Engineer: The target is the anti-sigma factor antagonist from Verrucomicrobiota.

Target sequence: MKIEHDGTNLRVSEIGELNAVNASQFRDEVRAAMPRTPTSIEIDLTDTKFVDSSGLGALFALYKAANHSRDGVTLRLLNPRPPIQQLFELTQLHQLYEIARR

Starting antibody Fv: VH: QVHLEESGGGLVKPGGSLRLSCVASGFTFSDYDFSWIRQAPGKGLEWLSYISHNGALKSNADSMKGRFTISRDNARSSLYLQVHSLRVEDTAVYYCARIIIRKGKPSVYFDHWGQGTLVTVSS VL: QSALTQPPSASGTPGQRVTISCSGSSSNIGFYSVHWYQQLPGTAPKLLIYSNNKRPSGVPDRFSGSRSGTSASLAISGLRSEDEADYYCAAFEILLIGHVFGTGTKVTVL

Computed backbone of the complex, before any changes:
Amino acid sequence: MKIEHDGTNLRVSEIGELNAVNASQFRDEVRAAMPRTPTSIEIDLTDTKFVDSSGLGALFALYKAANHSRDGVTLRLLNPRPPIQQLFELTQLHQLYEIARR
Amino acid sequence: QVHLEESGGGLVKPGGSLRLSCVASGFTFSDYDFSWIRQAPGKGLEWLSYISHNGALKSNADSMKGRFTISRDNARSSLYLQVHSLRVEDTAVYYCARIIIRKGKPSVYFDHWGQGTLVTVSS
Amino acid sequence: QSALTQPPSASGTPGQRVTISCSGSSSNIGFYSVHWYQQLPGTAPKLLIYSNNKRPSGVPDRFSGSRSGTSASLAISGLRSEDEADYYCAAFEILLIGHVFGTGTKVTVL
């Protein structure tokens, strides 16, 4: 997992899986890296093979943390593979995060 | 018009297995997601499992993991629940239910239910 | 596994208004719409209210629903003897990728 800043823009990449094994670490590291007033948070799922309910819980917790800081933070999930995109559509997480292709 | 018919219930000993079926008619089965729900005698409704229209997504309640397997056969308009390692507390009426997903304020609900099939687990 | 919290019972005389509360959390009612199911004695559940406050065809307008924050309410106005049933709220739960039901409320008509 790689975390990069561009000012108040946060990009998280190189996420292989987001599951019960690593969801807490993912959440805690991204939260700790979050700027005080973030402009955008982008979770790059290009390398992501699997997301389960623990992973969804982590994404939901990050949404709540970013939304708690206010001010129209842009939240994006980048490049989800088709099964993961179907999961986001079922859970309607795409109403909290913008789903995008770079 | 929309009809769901569960079958495959009955009396089984603890540790036994059953395969529950739900046959659909009056609509295009392959367009819809489904769940199984159960209700123990005198108790409330308990969600058990979910399967997407193409079978690519499945989920189970935590208490059911490893013992219950949901599947579907779109060519036969049929939904299944394979139940293993049955316990007395699994005694319940088992329902299949059709899922509707709506956007806006996110909404996921059961618009039609079968009449249920009774599973009795007893020594 | 958590359930949505409902009172175990509610009662009224014919013509009265009865309300049933449903309490959840941010991962269910706080994000997803609430639905209500009526279960008459000896029958399968039937959809009563969907998407917080919408009635399917055939459900009389004396049934109404509302949602605020992480809670919801079902109201039955003009209570009738045929309303004697069990009532369940339900919502999708992101942490399960599935549903949670309320604990159920038995409505008695006195």

Analyst: All the structures and outcomes here are computed predictions, not measurements.

Engineer: Numbering each chain sequentially, what does heavy-chain I99L + light-chain I94L do?

Analyst: The pair is predicted to improve binding and becomes the running best. In CDR-L3, Leu94 keeps isoleucine's packing against target Leu56 and Phe60 and also reaches Thr91 and Leu93. In CDR-H3, Leu99 grazes target Leu90, where Ile99 had no stable contact. Leucine branches farther from the backbone and may fit this hydrophobic surface better, though neither replacement can be credited alone.

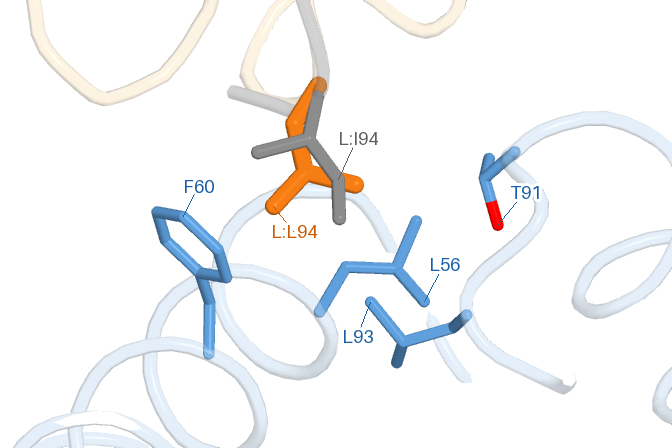
Light-chain I94L beside target Leu56, Phe60, Thr91 and Leu93, with the old side chain gray, the new one orange and target residues blue. These views use one predicted model apiece and draw its polar contacts as dashes; the text counts only contacts that most of the models share.

Engineer: What about heavy-chain L57Q + light-chain L94T?

Analyst: Predicted affinity is far lower. Leu57 in CDR-H2 had rested against target Gln86, Leu87 and Leu90, and light-chain Leu94 against the patch around Phe60. The mutant cannot be placed reliably on the target. Polar side chains probably cover these greasy surfaces poorly, but either replacement could be responsible.

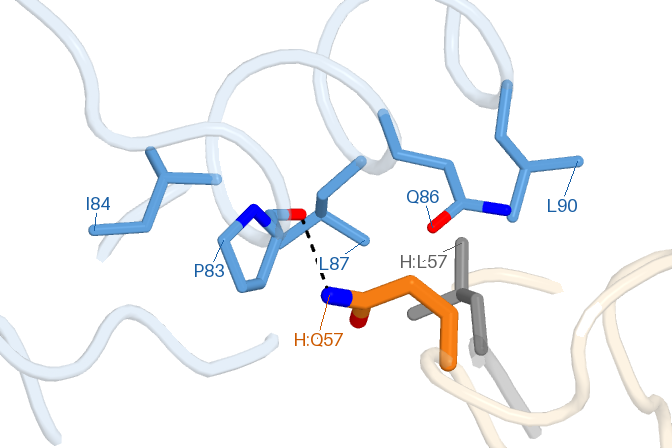
Heavy-chain L57Q with target Pro83, Ile84, Gln86, Leu87 and Leu90.

Engineer: And heavy-chain Y50G, in CDR-H2?

Analyst: That is expected to hurt. Tyr50 lies against target Leu90, and glycine has no side chain to take over. Light-chain Tyr32 gains packing on target Gln92, and the light-chain Leu95 backbone hydrogen-bonds to target Ser53, but these apparently do not compensate for the missing ring.

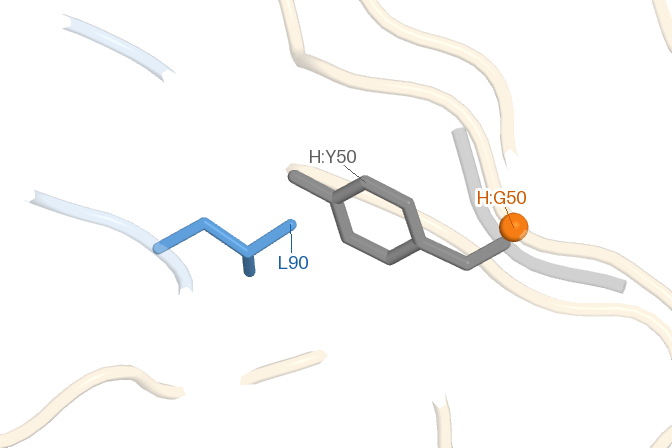
Heavy-chain Y50G with target Leu90.

Engineer: How does heavy-chain K103T + light-chain F92I fare?

Analyst: The modelled interaction gets much weaker. Lys103 in CDR-H3 only brushed target Gln92 and Gln95, whereas Phe92 in CDR-L3 pressed against target Leu90 and Thr91. The mutant has no dependable bound arrangement. Losing the aromatic ring is a plausible cause, although the pairing leaves that open.

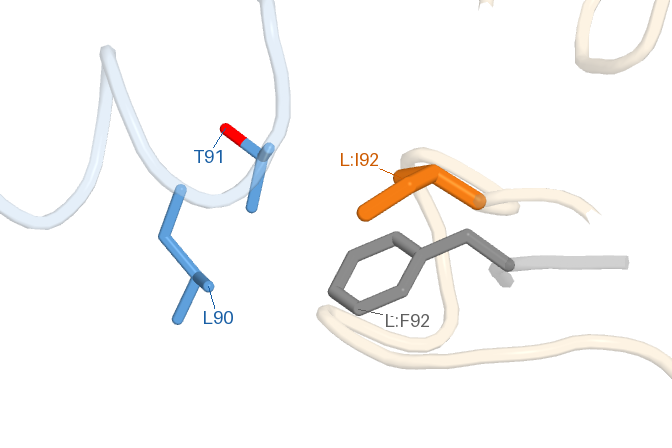
Light-chain F92I with target Leu90 and Thr91.

Engineer: What happens with heavy-chain V108I, in CDR-H3?

Analyst: It is predicted to be helpful and joins the running best. Valine skimmed target Leu90 and Gln92; isoleucine skims only Leu90. Elsewhere, the light-chain Leu95 backbone gains a hydrogen bond to target Ser53. The extra carbon may help the loops settle, but the local contacts explain little.

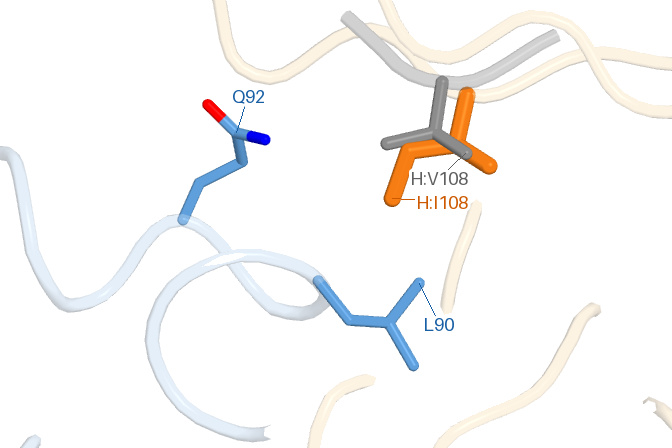
Heavy-chain V108I with target Leu90 and Gln92.

Engineer: What of heavy-chain P106K + light-chain F92L?

Analyst: This is predicted to impair binding severely. The pair removes the CDR-H3 proline resting on target Gln92 and the ring against target Leu90 and Thr91, and no trustworthy complex emerges. Both mutants lacking light-chain Phe92 fare badly, suggesting that aliphatic side chains cannot stand in for it. However, each carries another replacement, and losing proline could itself loosen the loop.

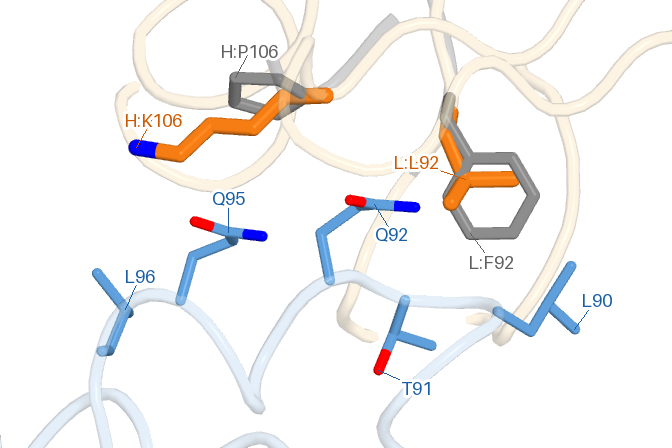
Heavy-chain P106K + light-chain F92L with target Leu90, Thr91, Gln92, Gln95 and Leu96.

Engineer: Does heavy-chain K105E, in CDR-H3, change anything?

Analyst: Predicted affinity is about the same, so the running best stands. Lysine makes no lasting contact, and glutamate just brushes target Gln92 and Gln95. Charge seems to matter little beside these neutral side chains.

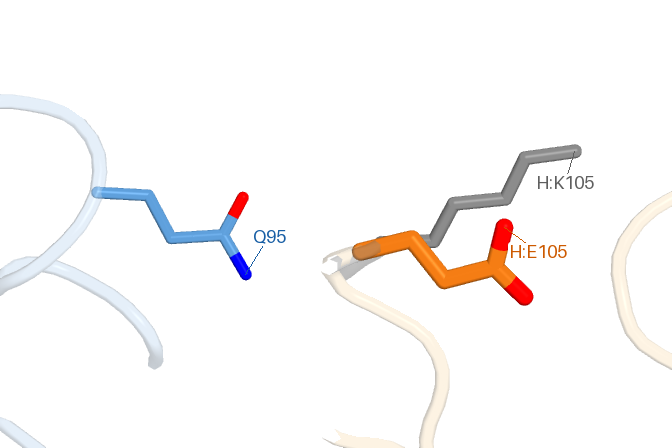
Heavy-chain K105E with target Gln95.

Engineer: And combined, as heavy-chain K58I + K105E?

Analyst: The pair is predicted to be harmless, with no gain, and is not kept. Position 58 in CDR-H2 stays off the target as either residue. Unlike Lys105, Glu105 here forms a hydrogen bond to target Gln95, but through its backbone, so the bond does not use the new charge.

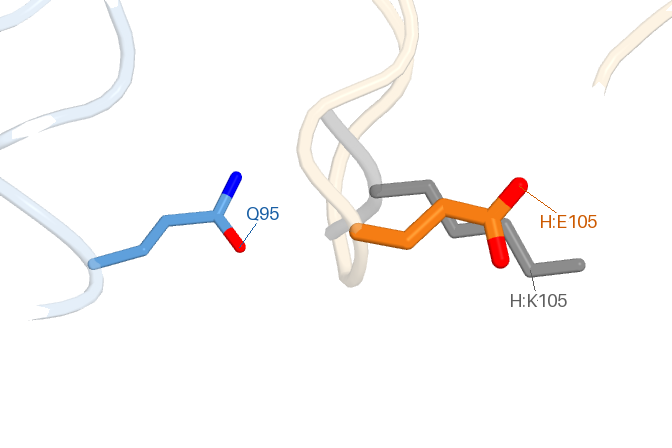
Heavy-chain K105E with target Gln95.

Engineer: What does heavy-chain A56D do in CDR-H2?

Analyst: The modelled interaction is essentially unchanged, and alanine stays. Both residues make only glancing contact with target Gln86. The position is probably exposed enough for aspartate to keep its charge in water.

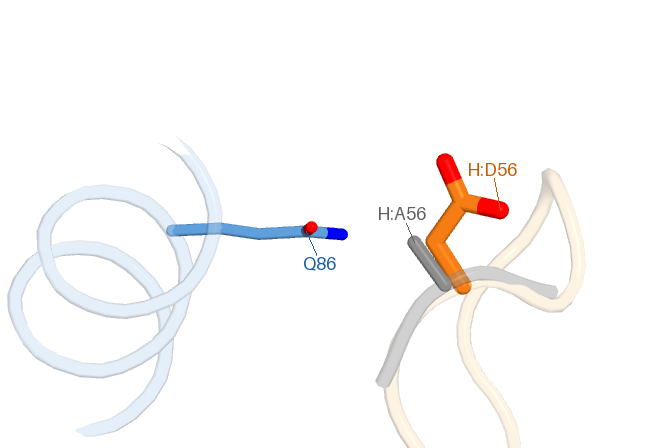
Heavy-chain A56D with target Gln86.

Engineer: How about heavy-chain K58I alone?

Analyst: It is expected neither to help nor to hurt, and is left out. Neither lysine nor isoleucine engages the target, so the added hydrophobicity seems to have nothing to cover.

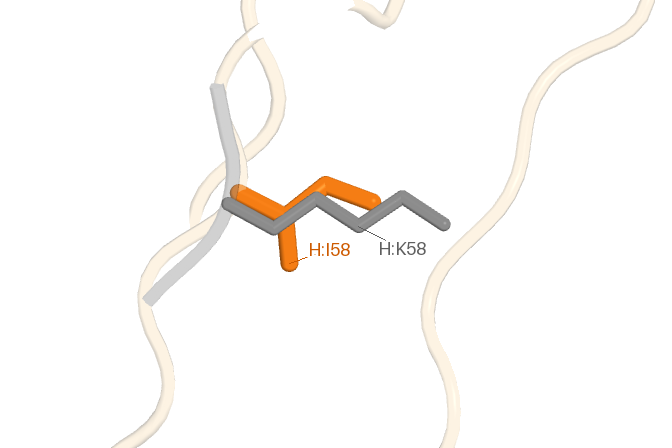
Heavy-chain K58I, with no target residue near enough to draw.

Engineer: What about light-chain F31R, in CDR-L1?

Analyst: Predicted affinity is lower. Phe31 spans target Phe60, Gln92 and Leu96, while arginine retains only Phe60. The hydrogen bond from light-chain Ser26 to target Lys64 also disappears. A flexible, charged side chain seems a poor substitute for a broad ring on this largely nonpolar patch.

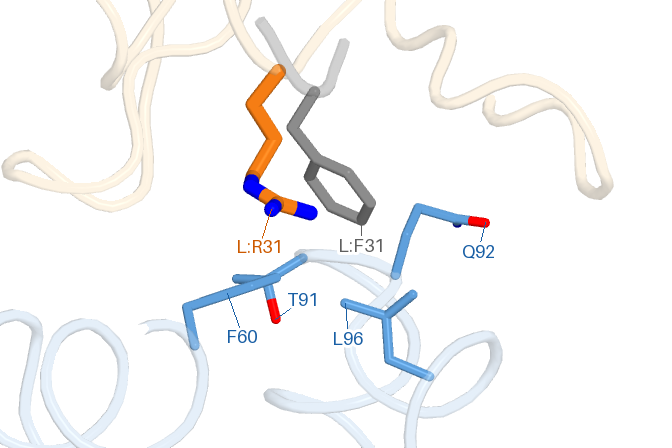
Light-chain F31R with target Phe60, Thr91, Gln92 and Leu96.

Engineer: And heavy-chain G104S, in CDR-H3?

Analyst: Predicted binding holds level, and the running best keeps glycine. Serine gives up glycine's faint contact with target Gln95, which apparently contributes little.

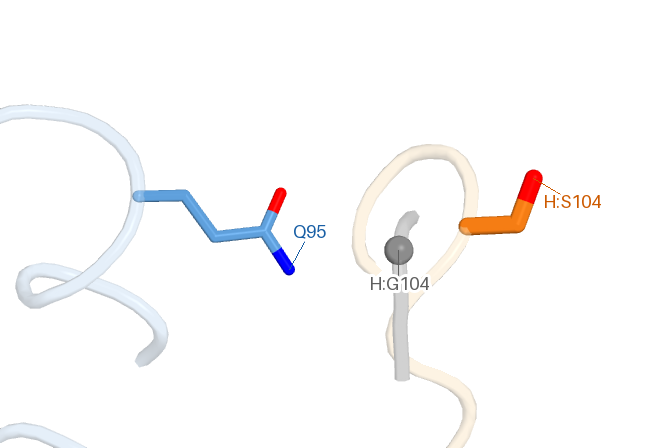
Heavy-chain G104S with target Gln95.

Engineer: How does light-chain F31I compare with the running best?

Analyst: The modelled interaction gets weaker. Like arginine, isoleucine keeps target Phe60 but loses Gln92 and Leu96. Since it is nonpolar, charge cannot explain both results; the position seems to need phenylalanine's flat shape and breadth.

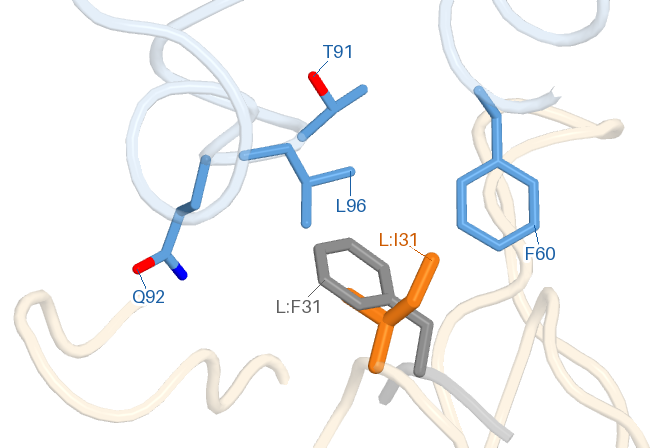
Light-chain F31I with target Phe60, Thr91, Gln92 and Leu96.

Engineer: What does light-chain L95I do in CDR-L3?

Analyst: It is predicted to be harmful. Both residues hydrogen-bond to target Ser53 through their backbone, so the contacts do not account for the loss. Isoleucine's branch next to the backbone might strain the loop.

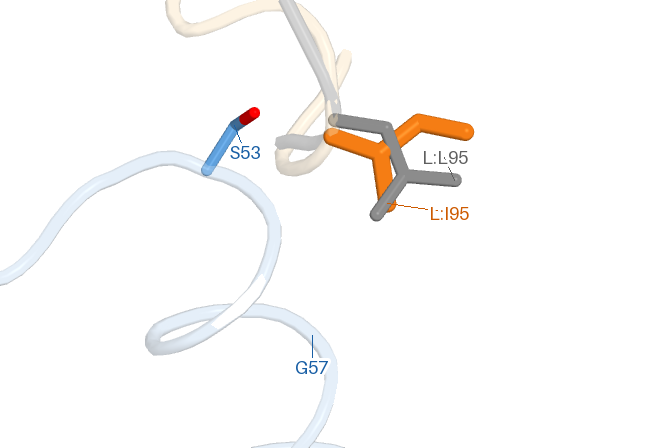
Light-chain L95I with target Ser53 and Gly57.

Engineer: What about heavy-chain G104N?

Analyst: Predicted affinity hardly moves, so it is not adopted. Asparagine grazes target Gln95 just as glycine does. Together with serine, this suggests that the position has room for small polar side chains but little use for them.

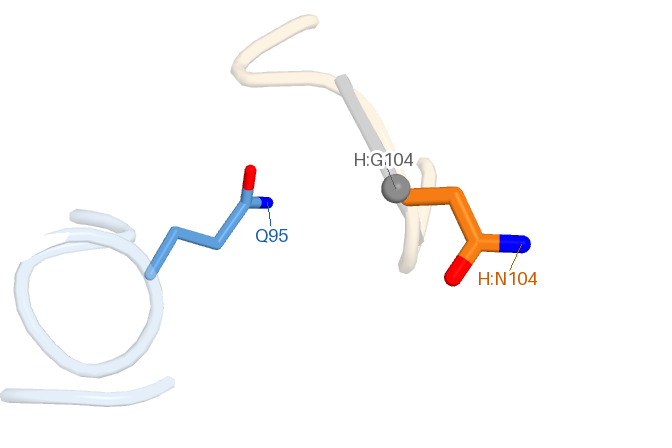
Heavy-chain G104N with target Gln95.

Engineer: And heavy-chain I101R, in CDR-H3?

Analyst: That is expected to hurt a great deal. Isoleucine lightly touched target Leu90 and Gln92. Arginine packs against Leu90, while heavy-chain Pro106 gains target Gln95 and light-chain Ser27 gains target Phe60. But light-chain Phe92 loses Leu90, and heavy-chain Asn54 loses its hydrogen bond to target Gln86. A long, charged side chain may disturb the hydrophobic packing around Leu90, outweighing the new contacts.

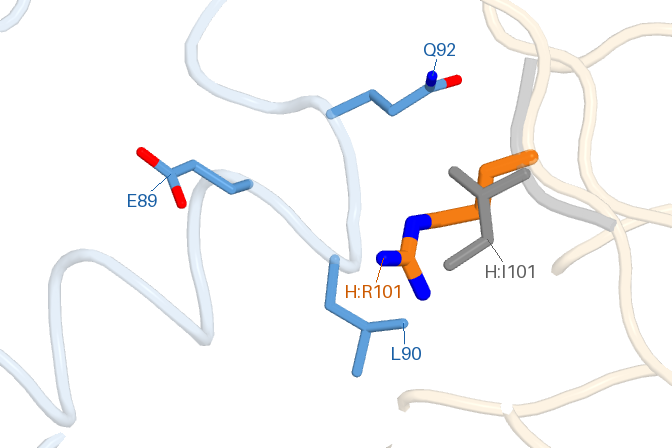
Heavy-chain I101R with target Glu89, Leu90 and Gln92.

Engineer: What happens with heavy-chain R102P, in CDR-H3?

Analyst: The modelled interaction gets stronger, and this mutant becomes the running best. Arginine only brushed target Gln92, and proline makes no stable contact, but heavy-chain Pro106 now packs against target Gln95. Proline restricts the backbone, so it may hold the loop in a favorable shape.

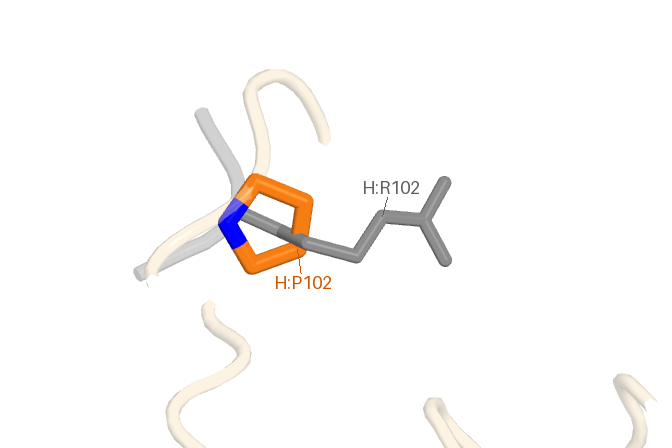
Heavy-chain R102P, with no target residue near enough to draw.

Engineer: Which design is best overall?

Analyst: The one carrying heavy-chain I99L + R102P + V108I and light-chain I94L. Its predicted affinity is far higher than the starting design's, and its interface is modelled with confidence.

Final sequence: VH: QVHLEESGGGLVKPGGSLRLSCVASGFTFSDYDFSWIRQAPGKGLEWLSYISHNGALKSNADSMKGRFTISRDNARSSLYLQVHSLRVEDTAVYYCARLIIPKGKPSIYFDHWGQGTLVTVSS VL: QSALTQPPSASGTPGQRVTISCSGSSSNIGFYSVHWYQQLPGTAPKLLIYSNNKRPSGVPDRFSGSRSGTSASLAISGLRSEDEADYYCAAFELLLIGHVFGTGTKVTVL

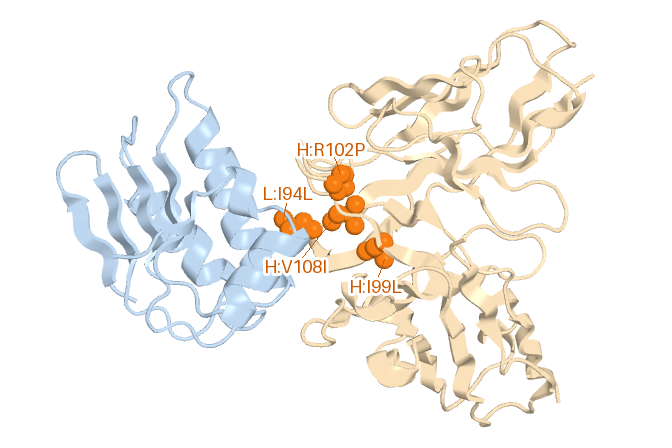
The final complex, with the target pale blue, the binder pale orange and side chains that differ from the start as orange spheres.

Engineer: So what does this target want from a binder?

Analyst: The predictions favor close nonpolar cover of its helices. Target Leu56, Phe60, Leu93 and Leu96 are covered from the light chain, where a ring suits position 31 and leucine appears to suit 94, with Ile97 also reaching target Leu87. Target Leu90 is met by heavy-chain Tyr50, Leu57 and Ile108, and target Thr91 by light-chain Tyr32, Phe92 and Leu94. The evidence for keeping Leu57, Phe92 and Leu94 comes only from paired replacements.

Hydrogen bonds complete the modelled interface: heavy-chain Asn54 to target Gln86, the heavy-chain Gly104 backbone to target Gln95, light-chain Ser26 to target Lys64, light-chain Tyr32 to the target Thr91 backbone, and the light-chain Leu95 backbone to target Ser53. Loop shape also seems to count, with proline favored at heavy-chain 102, Pro106 resting on target Gln92 and Gln95, and leucine preferred over isoleucine at light-chain 95.

The replacements tried at heavy-chain 56, 58, 104 and 105 make little predicted difference. The predictions argue against removing the interface's aromatic rings, making its packing leucines polar, or placing arginine at heavy-chain 101 beside target Leu90.